# Designing a minibinder for an Actinomycetes protein

The surface covered by the binder joined two stretches of the target, an unannotated protein from an Actinomycetes bacterium, or possibly one domain of it. One stretch was mostly loop, with exposed leucines and tyrosines. The other was a short helix presenting isoleucine, tryptophan and leucine, with arginines nearby.

Target sequence: MHMGRVLIVANETLRSEELYDAVLARAAAGHTLRFVVPLRIPRYADLGGLSMYGFVSLEAADADAVERDGCARLDEVLARLDRDGVRATGRVRCVDPMAAIDRELERHLVDEIIVSTKARAISRWLGVDLPRRVERRFAAVKVTTIENRVRVNAVAG

The starting binder had 88 residues in five helices: MSLKEEVIKEAKKNPNLYEKLKKAYKEEPEVQGMSFEEFIPAFLAEAFYYIQNLKDEDVEESLQNSSGAKDLFNIYYKLKEKYPDKFQ

Here is the predicted structure of the unmutated complex.
């Protein structure tokens, strides 16, 4: 008898409590849990000075250090789950998120994909925000989106 | 004219894009203390960063799923052609 299989996709939000609670809920429902942490190392850091206003480059970063950090963050989450009696597996993949998901799905049937991501206006504006891309590519699979935003306290009223 | 000034100029030439940028400015949580004219090049730099890292299939998907993406691609390629050293 096969239990349901849940694929969790996260990087920046891997440590979020909202994601953790969602994972615990799937474990309590008897599902098996698989994490994939896509690590993408950007090719370019600086667009003629434009970067001073808005983005962080990893181009100068040691690729091995980025991978080690991703592995450490994943191991931490898996260890925390183990302490709570939840067995899960996971892997860091140094590819873009859609490729990482494709590789996981080549190996196993999946009943649900949980996409945990930071909400970014520009990716939605370009129509390439990860949750919508996953929903479009894998329409037959249940997709659950967890978007972490900085709490926007700033709307007066 | 600097690339920063060129980006602002291109944004102002396109009223539809300019209005979308105003909306994004009001909704973007990371704009603390930034004027709108500082926001434009910062926001479009992030857009250019995404565009630089798109595969061909992702570009097609973007154009099929966003009516505004074309304007961003047009500005990106126009400025990349004009300032190739700053985009590679």
């Amino acid at each position: 008898m096969h239990m349901g299989r849940v694929l969790i996709v996260a990087n920046e939000t891997l440590r979020s409590e909202e994601l953790y609670d969602a994972v615990l809920a799937r474990a309590a429902a008897g599902h098996t849990l698989r994490f994939v942490v896509p690590l993408r190392i950007p090719r370019y850091a600086d667009l003629g000075g434009l970067s001073m206003y808005g983005f962080v480059s990893l181009e100068a970063a040691d690729a091995d250090a980025v991978e080690r950090d991703g592995c450490a963050r994943l191991d931490e989450v898996l260890a925390r789950l183990d302490r709570d009696g939840v067995r899960a597996t996971g892997r860091v993949r140094c590819v873009d998120p859609m490729a990482a998901i494709d590789r996981e799905l080549e190996r196993h049937l999946v009943d649900e994909i949980i996409v945990s991501t930071k909400a970014r206006a520009i990716s939605r504006w370009l129509g390439v925000d990860l949750p919508r891309r996953v929903e479009r590519r894998f329409a037959a699979v249940k997709v659950t989106t967890i978007e972490n935003r900085v709490r926007v306290n700033a709307v007066a009223g | 004219m600097s690339l920063k000034e060129e980006v602002i100029k291109e944004a102002k030439k396109n009223p539809n894009l300019y209005e979308k940028l105003k909306k994004a400015y009001k909704e973007e949580p990371e704009v603390q203390g930034m004027s709108f004219e500082e926001f434009i090049p910062a926001f479009l730099a992030e857009a250019f960063y995404y565009i630089q890292n798109l595969k061909d299939e992702d570009v097609e998907e973007s154009l099929q799923n966003s009516s505004g993406a074309k304007d961003l691609f047009n500005i990106y390629y126009k400025l990349k052609e004009k300032y190739p050293d700053k985009f590679q």

All structures here were modeled, so every effect on binding is a prediction and not a measurement. At each step, a script made replacements in the running best, and the variant was compared with that design.

## The tryptophan face and the loop after helix 3

The first step, K20P in binder helix 2, was predicted to bind far worse. Binder Lys20 had rested against target Trp125, whereas the proline variant could not be placed reliably on the target. Proline can strain a helix, but without a dependable model the cause remained uncertain. The starting design was kept.

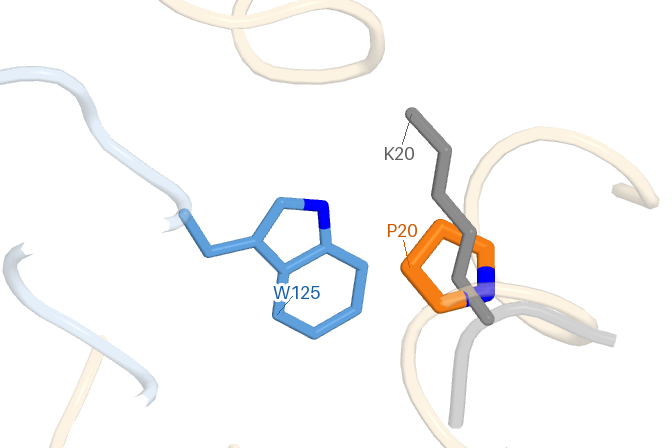
K20P overlaid on the earlier pose near target Trp125, with the old side chain gray, the new one orange and the target blue. These views use one predicted model apiece and draw its polar contacts as dashes; some don't hold up in repeat predictions, and the text doesn't count them.

K55D, in the loop after binder helix 3, was predicted to improve binding and became the running best. Lys55 had formed a salt bridge with target Asp96, while the aspartate found no lasting partner. The binder shifted: its Leu3 and Ala45 left target Leu50, its Lys4 and Pro41 settled on target Leu47, and its Glu30 paired with target Lys118. The benefit probably came from this repositioning, perhaps encouraged by giving up a bridge that had held the earlier pose.

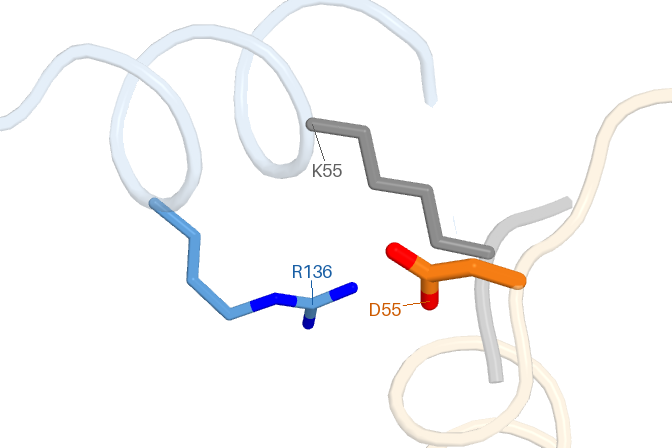
K55D near target Arg136, with the old binder overlaid on the new pose.

## The arginines and the flanking loop

L3K, P29W and D58Q together had a negative predicted effect and were dropped. In binder helix 1, position 3 traded target Leu47 for Phe55, while loop position 29 still touched target Val152. In helix 4, Asp58 had formed salt bridges with target Arg133 and Arg136, which neutral glutamine could not replace. That loss plausibly mattered, although the pose also moved and no replacement was tested alone.

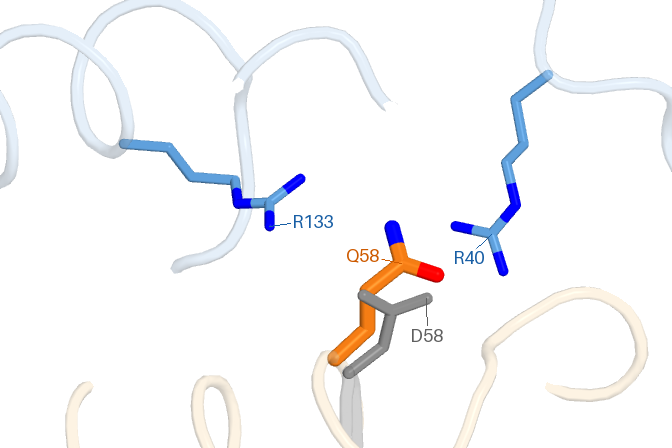
D58Q near target Arg40 and Arg133, with the old binder overlaid on the new pose.

The next step combined A24V, Q52L and L72S and was predicted to impair binding. Binder Val24, in helix 2, made fuller contact with target Trp125 than alanine had. However, Leu52 in helix 3 exchanged a hydrogen bond to target Tyr44 for contact with Leu47, and Ser72 in helix 5 offered Trp125 a hydrogen bond where leucine had covered both it and Leu126. Reduced nonpolar cover may have contributed, amid another shift in pose. The set was discarded.

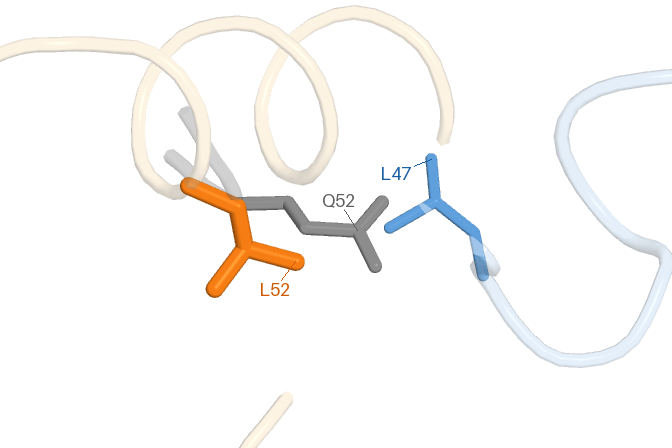
Q52L beside target Leu47, with the old binder overlaid on the new pose.

E38K, Y50Q and E57L were predicted to be harmless overall but no improvement, so the running best stood. In binder helix 3, Lys38 reached target Ser57, while Gln50 kept tyrosine's contact with target Leu126 but lost Ile122. Leu57 in helix 4 gave up a salt bridge to target Arg136. Gains elsewhere, including binder Glu28 pairing with target Arg120, may have offset the losses.

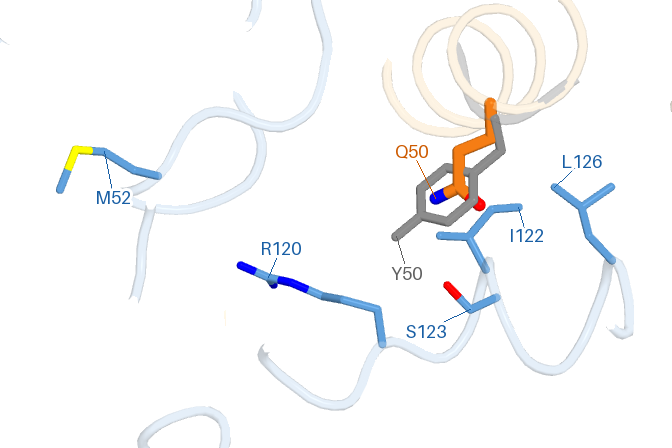
Y50Q among target Met52, Arg120, Ile122, Ser123 and Leu126.

With F48Y, E61Y and D85R, the binder was predicted to bind much worse, and none was retained. Position 48 in helix 3 lost its packing and backbone hydrogen bond with target Tyr44. In helix 4, Tyr61 lay against target Gly127 and Arg136, replacing glutamate's contact with Val128 and its salt bridges to Arg132 and Arg136. Binder Arg85, in the terminal loop, found no stable partner. The damage could not be assigned to one replacement.

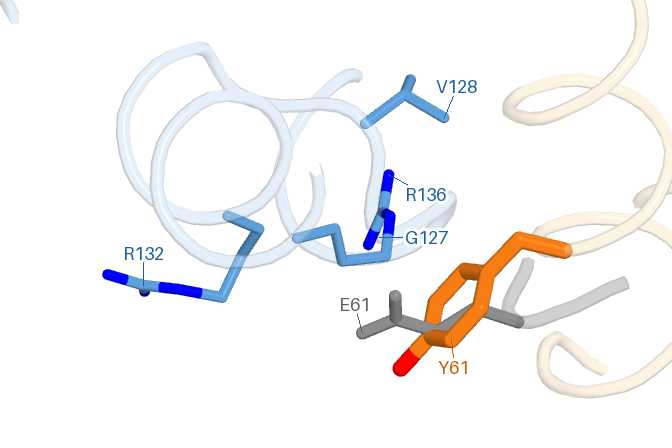
E61Y with target Gly127, Val128, Arg132 and Arg136.

## Around Trp125, Leu47 and Tyr44

K20P was tried again, now in the design carrying K55D, and was predicted to stabilize the complex. It joined the running best. Proline's nonpolar ring lay against target Trp125, as lysine had. Binder Glu27 gained a salt bridge to target Arg124, binder Glu28 a hydrogen bond to the backbone of target Ala121, and binder Val7 a contact with target Leu47. The contrast with the first step suggested that proline's value depended on the pose that came with K55D.

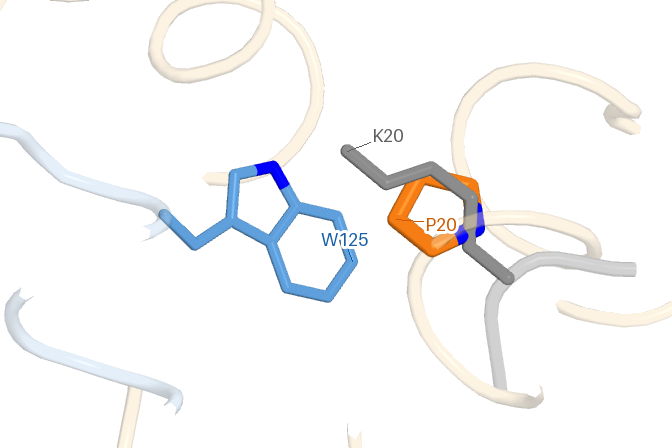
K20P against target Trp125.

P41V, in binder helix 3, was predicted to be harmful and was rejected. Valine touched target Leu47 just as proline had, so the local contact explained little. The recently gained contacts of binder Val7, Glu27 and Glu28 disappeared, suggesting that proline's rigidity helped position other parts of the binder.

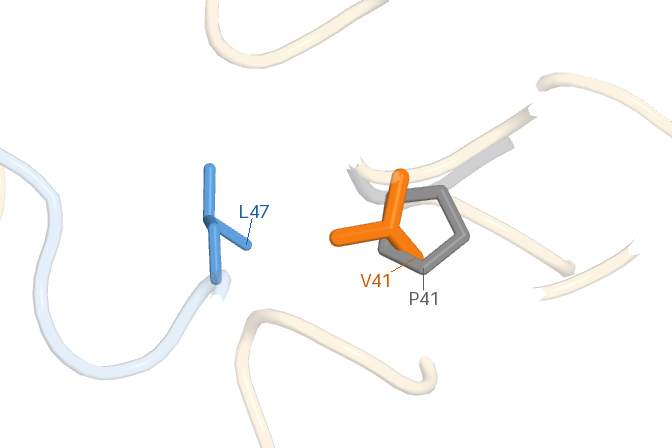
P41V beside target Leu47.

For A69W, in binder helix 5, the predicted effect was strongly negative, and alanine stayed. Tryptophan kept the contact with target Leu126, hydrogen-bonded to its backbone and reached Val128. Yet binder Leu21 left target Trp125, and binder Glu27 and Glu28 lost their links to target Arg124 and Ala121. The bulky ring probably pried helix 2 away from its partners.

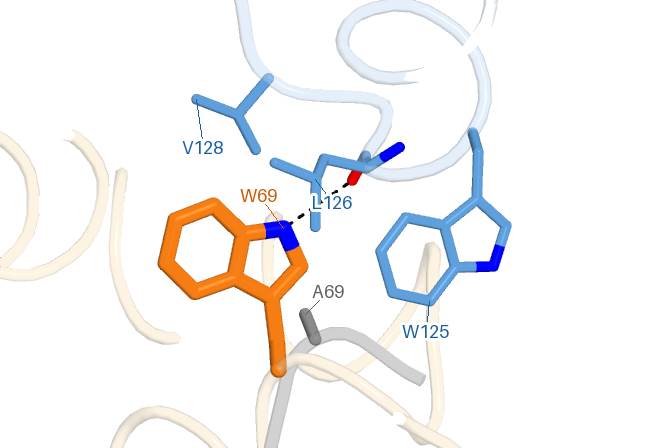
A69W with target Trp125, Leu126 and Val128.

Y76K, further along the same helix, was predicted to destabilize the complex severely and was set aside. Binder Tyr76 had only grazed target Tyr44, yet the lysine variant had no reliable bound position. So small a contact could hardly explain this, and the tyrosine may instead have supported the binder's own fold.

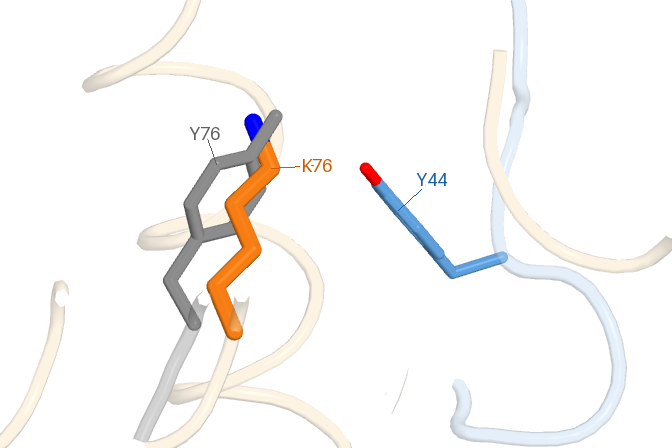
Y76K overlaid on the earlier pose near target Tyr44.

## From Arg43 to Val128

Q52E, L54F and E61M were predicted to bind better as a set, and all were carried forward. Binder Glu52 kept the hydrogen bond to target Tyr44 and added a salt bridge to Arg43. In the adjoining binder loop, Phe54 extended leucine's contact with target Arg133 to Leu126 and Val128. Binder Met61 surrendered its salt bridges but packed against target Val128 and Arg136. Charge pairing and wider nonpolar cover were both plausible contributors, though neither was isolated.

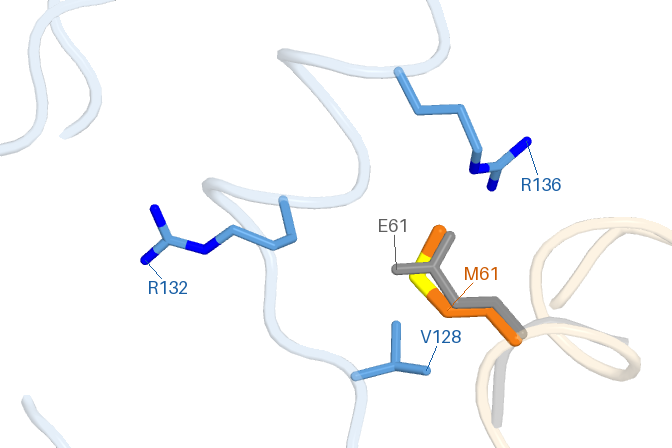
E61M with target Val128, Arg132 and Arg136.

## Along Ile122 and Arg120

A step combining E46L, L72W and K86I was predicted to impair binding greatly and was not kept. Position 46 in binder helix 3 moved from target Leu50 to Tyr53 and Ile122. Binder Trp72 touched the same target residues as leucine had, while binder Ile86 lay on target Tyr44 and lost lysine's salt bridge to Asp46. The added nonpolar bulk may have disturbed the fit, since binder Leu17 left target Trp125 and binder Glu30 and Met34 lost their hold on target Phe55.

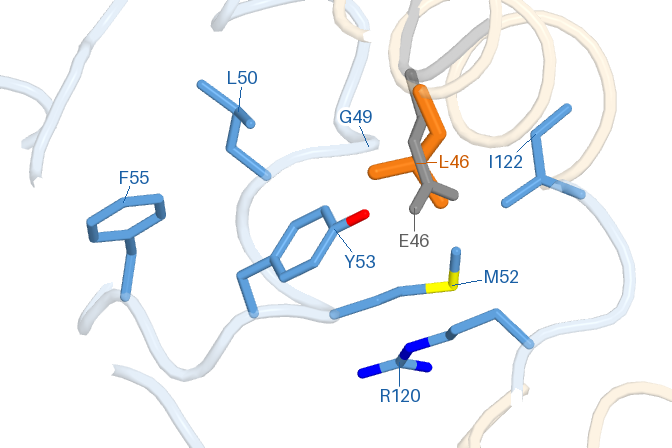
E46L among target Leu50, Tyr53, Phe55, Arg120 and Ile122.

A47L, Y50W and Q88L were predicted to be very harmful, leaving the running best unchanged. In binder helix 3, Leu47 spread from target Ile122 to Trp125 and Leu126, and Trp50 reached target Asp129 and Leu130 but lost the hydrogen bond to Ser123. Leu88, the binder's last residue, made a backbone hydrogen bond to target Arg43. Crowding was a possible explanation, as binder Glu27, Pro29 and Met34 all lost target contacts.

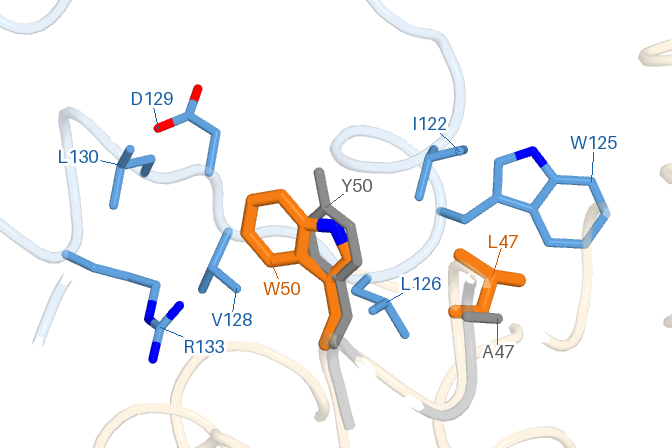
Y50W and A47L near target Ile122, Trp125, Leu126, Asp129 and Leu130.

The predicted effect of E28D, E38N and F54E was sharply negative, and they were discarded. In the loop after binder helix 2, the shorter Asp28 still paired with target Arg120 but lost Phe55 and the backbone of Ala121. Binder Asn38 made no lasting contact, and binder Glu54 only brushed target Val128 and Arg133. The pose shifted, suggesting that negative charge could not substitute for reach and nonpolar contact.

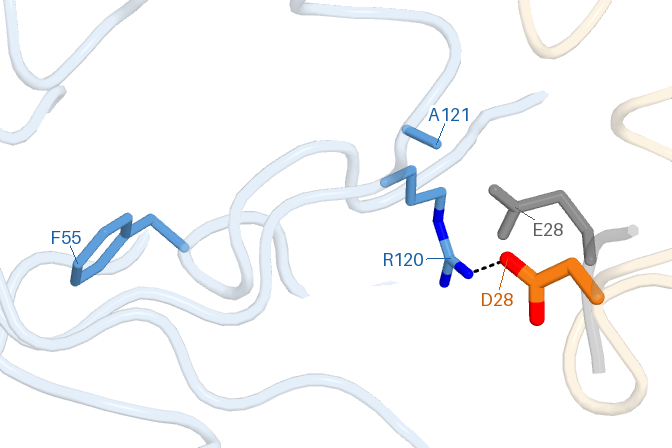
E28D with target Phe55, Arg120 and Ala121.

E46K alone was predicted to bind far worse and was rejected. Binder Glu46 had packed against target Leu50, whereas lysine brought a positive charge close to target Arg120. Repulsion probably unsettled this region, where binder Glu28, Glu30 and Met34 all lost contacts with target Phe55.

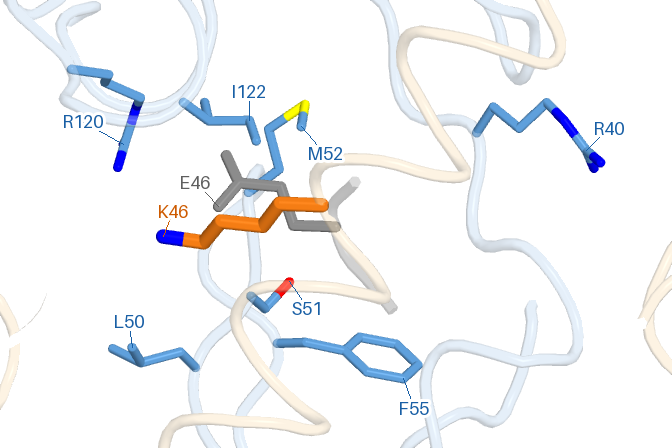
E46K among target Arg40, Leu50, Phe55, Arg120 and Ile122.

## The whole interface

The best design carried K20P, Q52E, L54F, K55D and E61M. It was predicted to bind far better than the start, with a confidently modeled interface.

Final sequence: MSLKEEVIKEAKKNPNLYEPLKKAYKEEPEVQGMSFEEFIPAFLAEAFYYIENFDDEDVEMSLQNSSGAKDLFNIYYKLKEKYPDKFQ

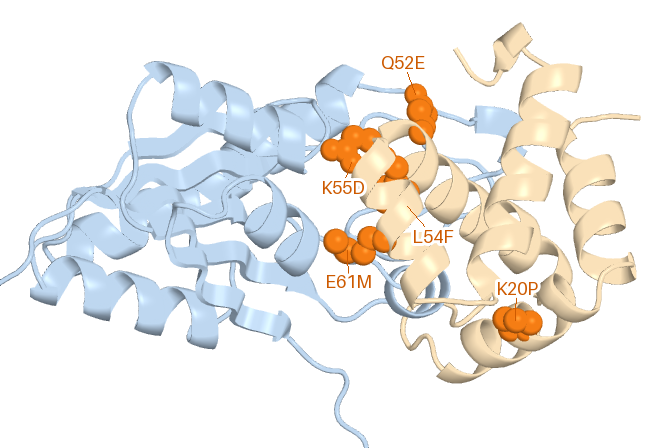
The final complex, with the target pale blue, the binder pale orange and side chains differing from the start as orange spheres.

## What the target wants

The predictions favored close-fitting nonpolar cover of target Ile122, Trp125, Leu126 and Val128. Binder Leu17, Pro20, Leu21, Phe43, Tyr50, Phe54, Met61 and Leu72 supplied much of it, with small alanines at 47 and 69. On the other stretch, binder Leu3, Val7, Pro41 and Phe48 gathered around target Leu47, while binder Glu28, Glu30 and Met34 held the loop at target Phe55.

Around these patches, the models favored acidic binder residues facing basic target residues: Glu27 with Arg124, Glu28 with Arg120, Glu30 with Lys118 and Arg120, Glu52 with Arg43, and Glu57 and Asp58 with Arg136. Not every salt bridge was needed, since binder positions 55 and 61 gave theirs up in favorable steps. Proline at 20 was favored only once Asp55 was present.

The predictions argued against lysine at binder positions 46 and 76, valine at 41 and tryptophan at 69. Combined replacements gave less certain warnings against enlarging binder positions 47 and 50, shortening Glu28, or putting a charge at 54. Extra local contact was repeatedly a poor trade when contacts elsewhere on the interface were lost.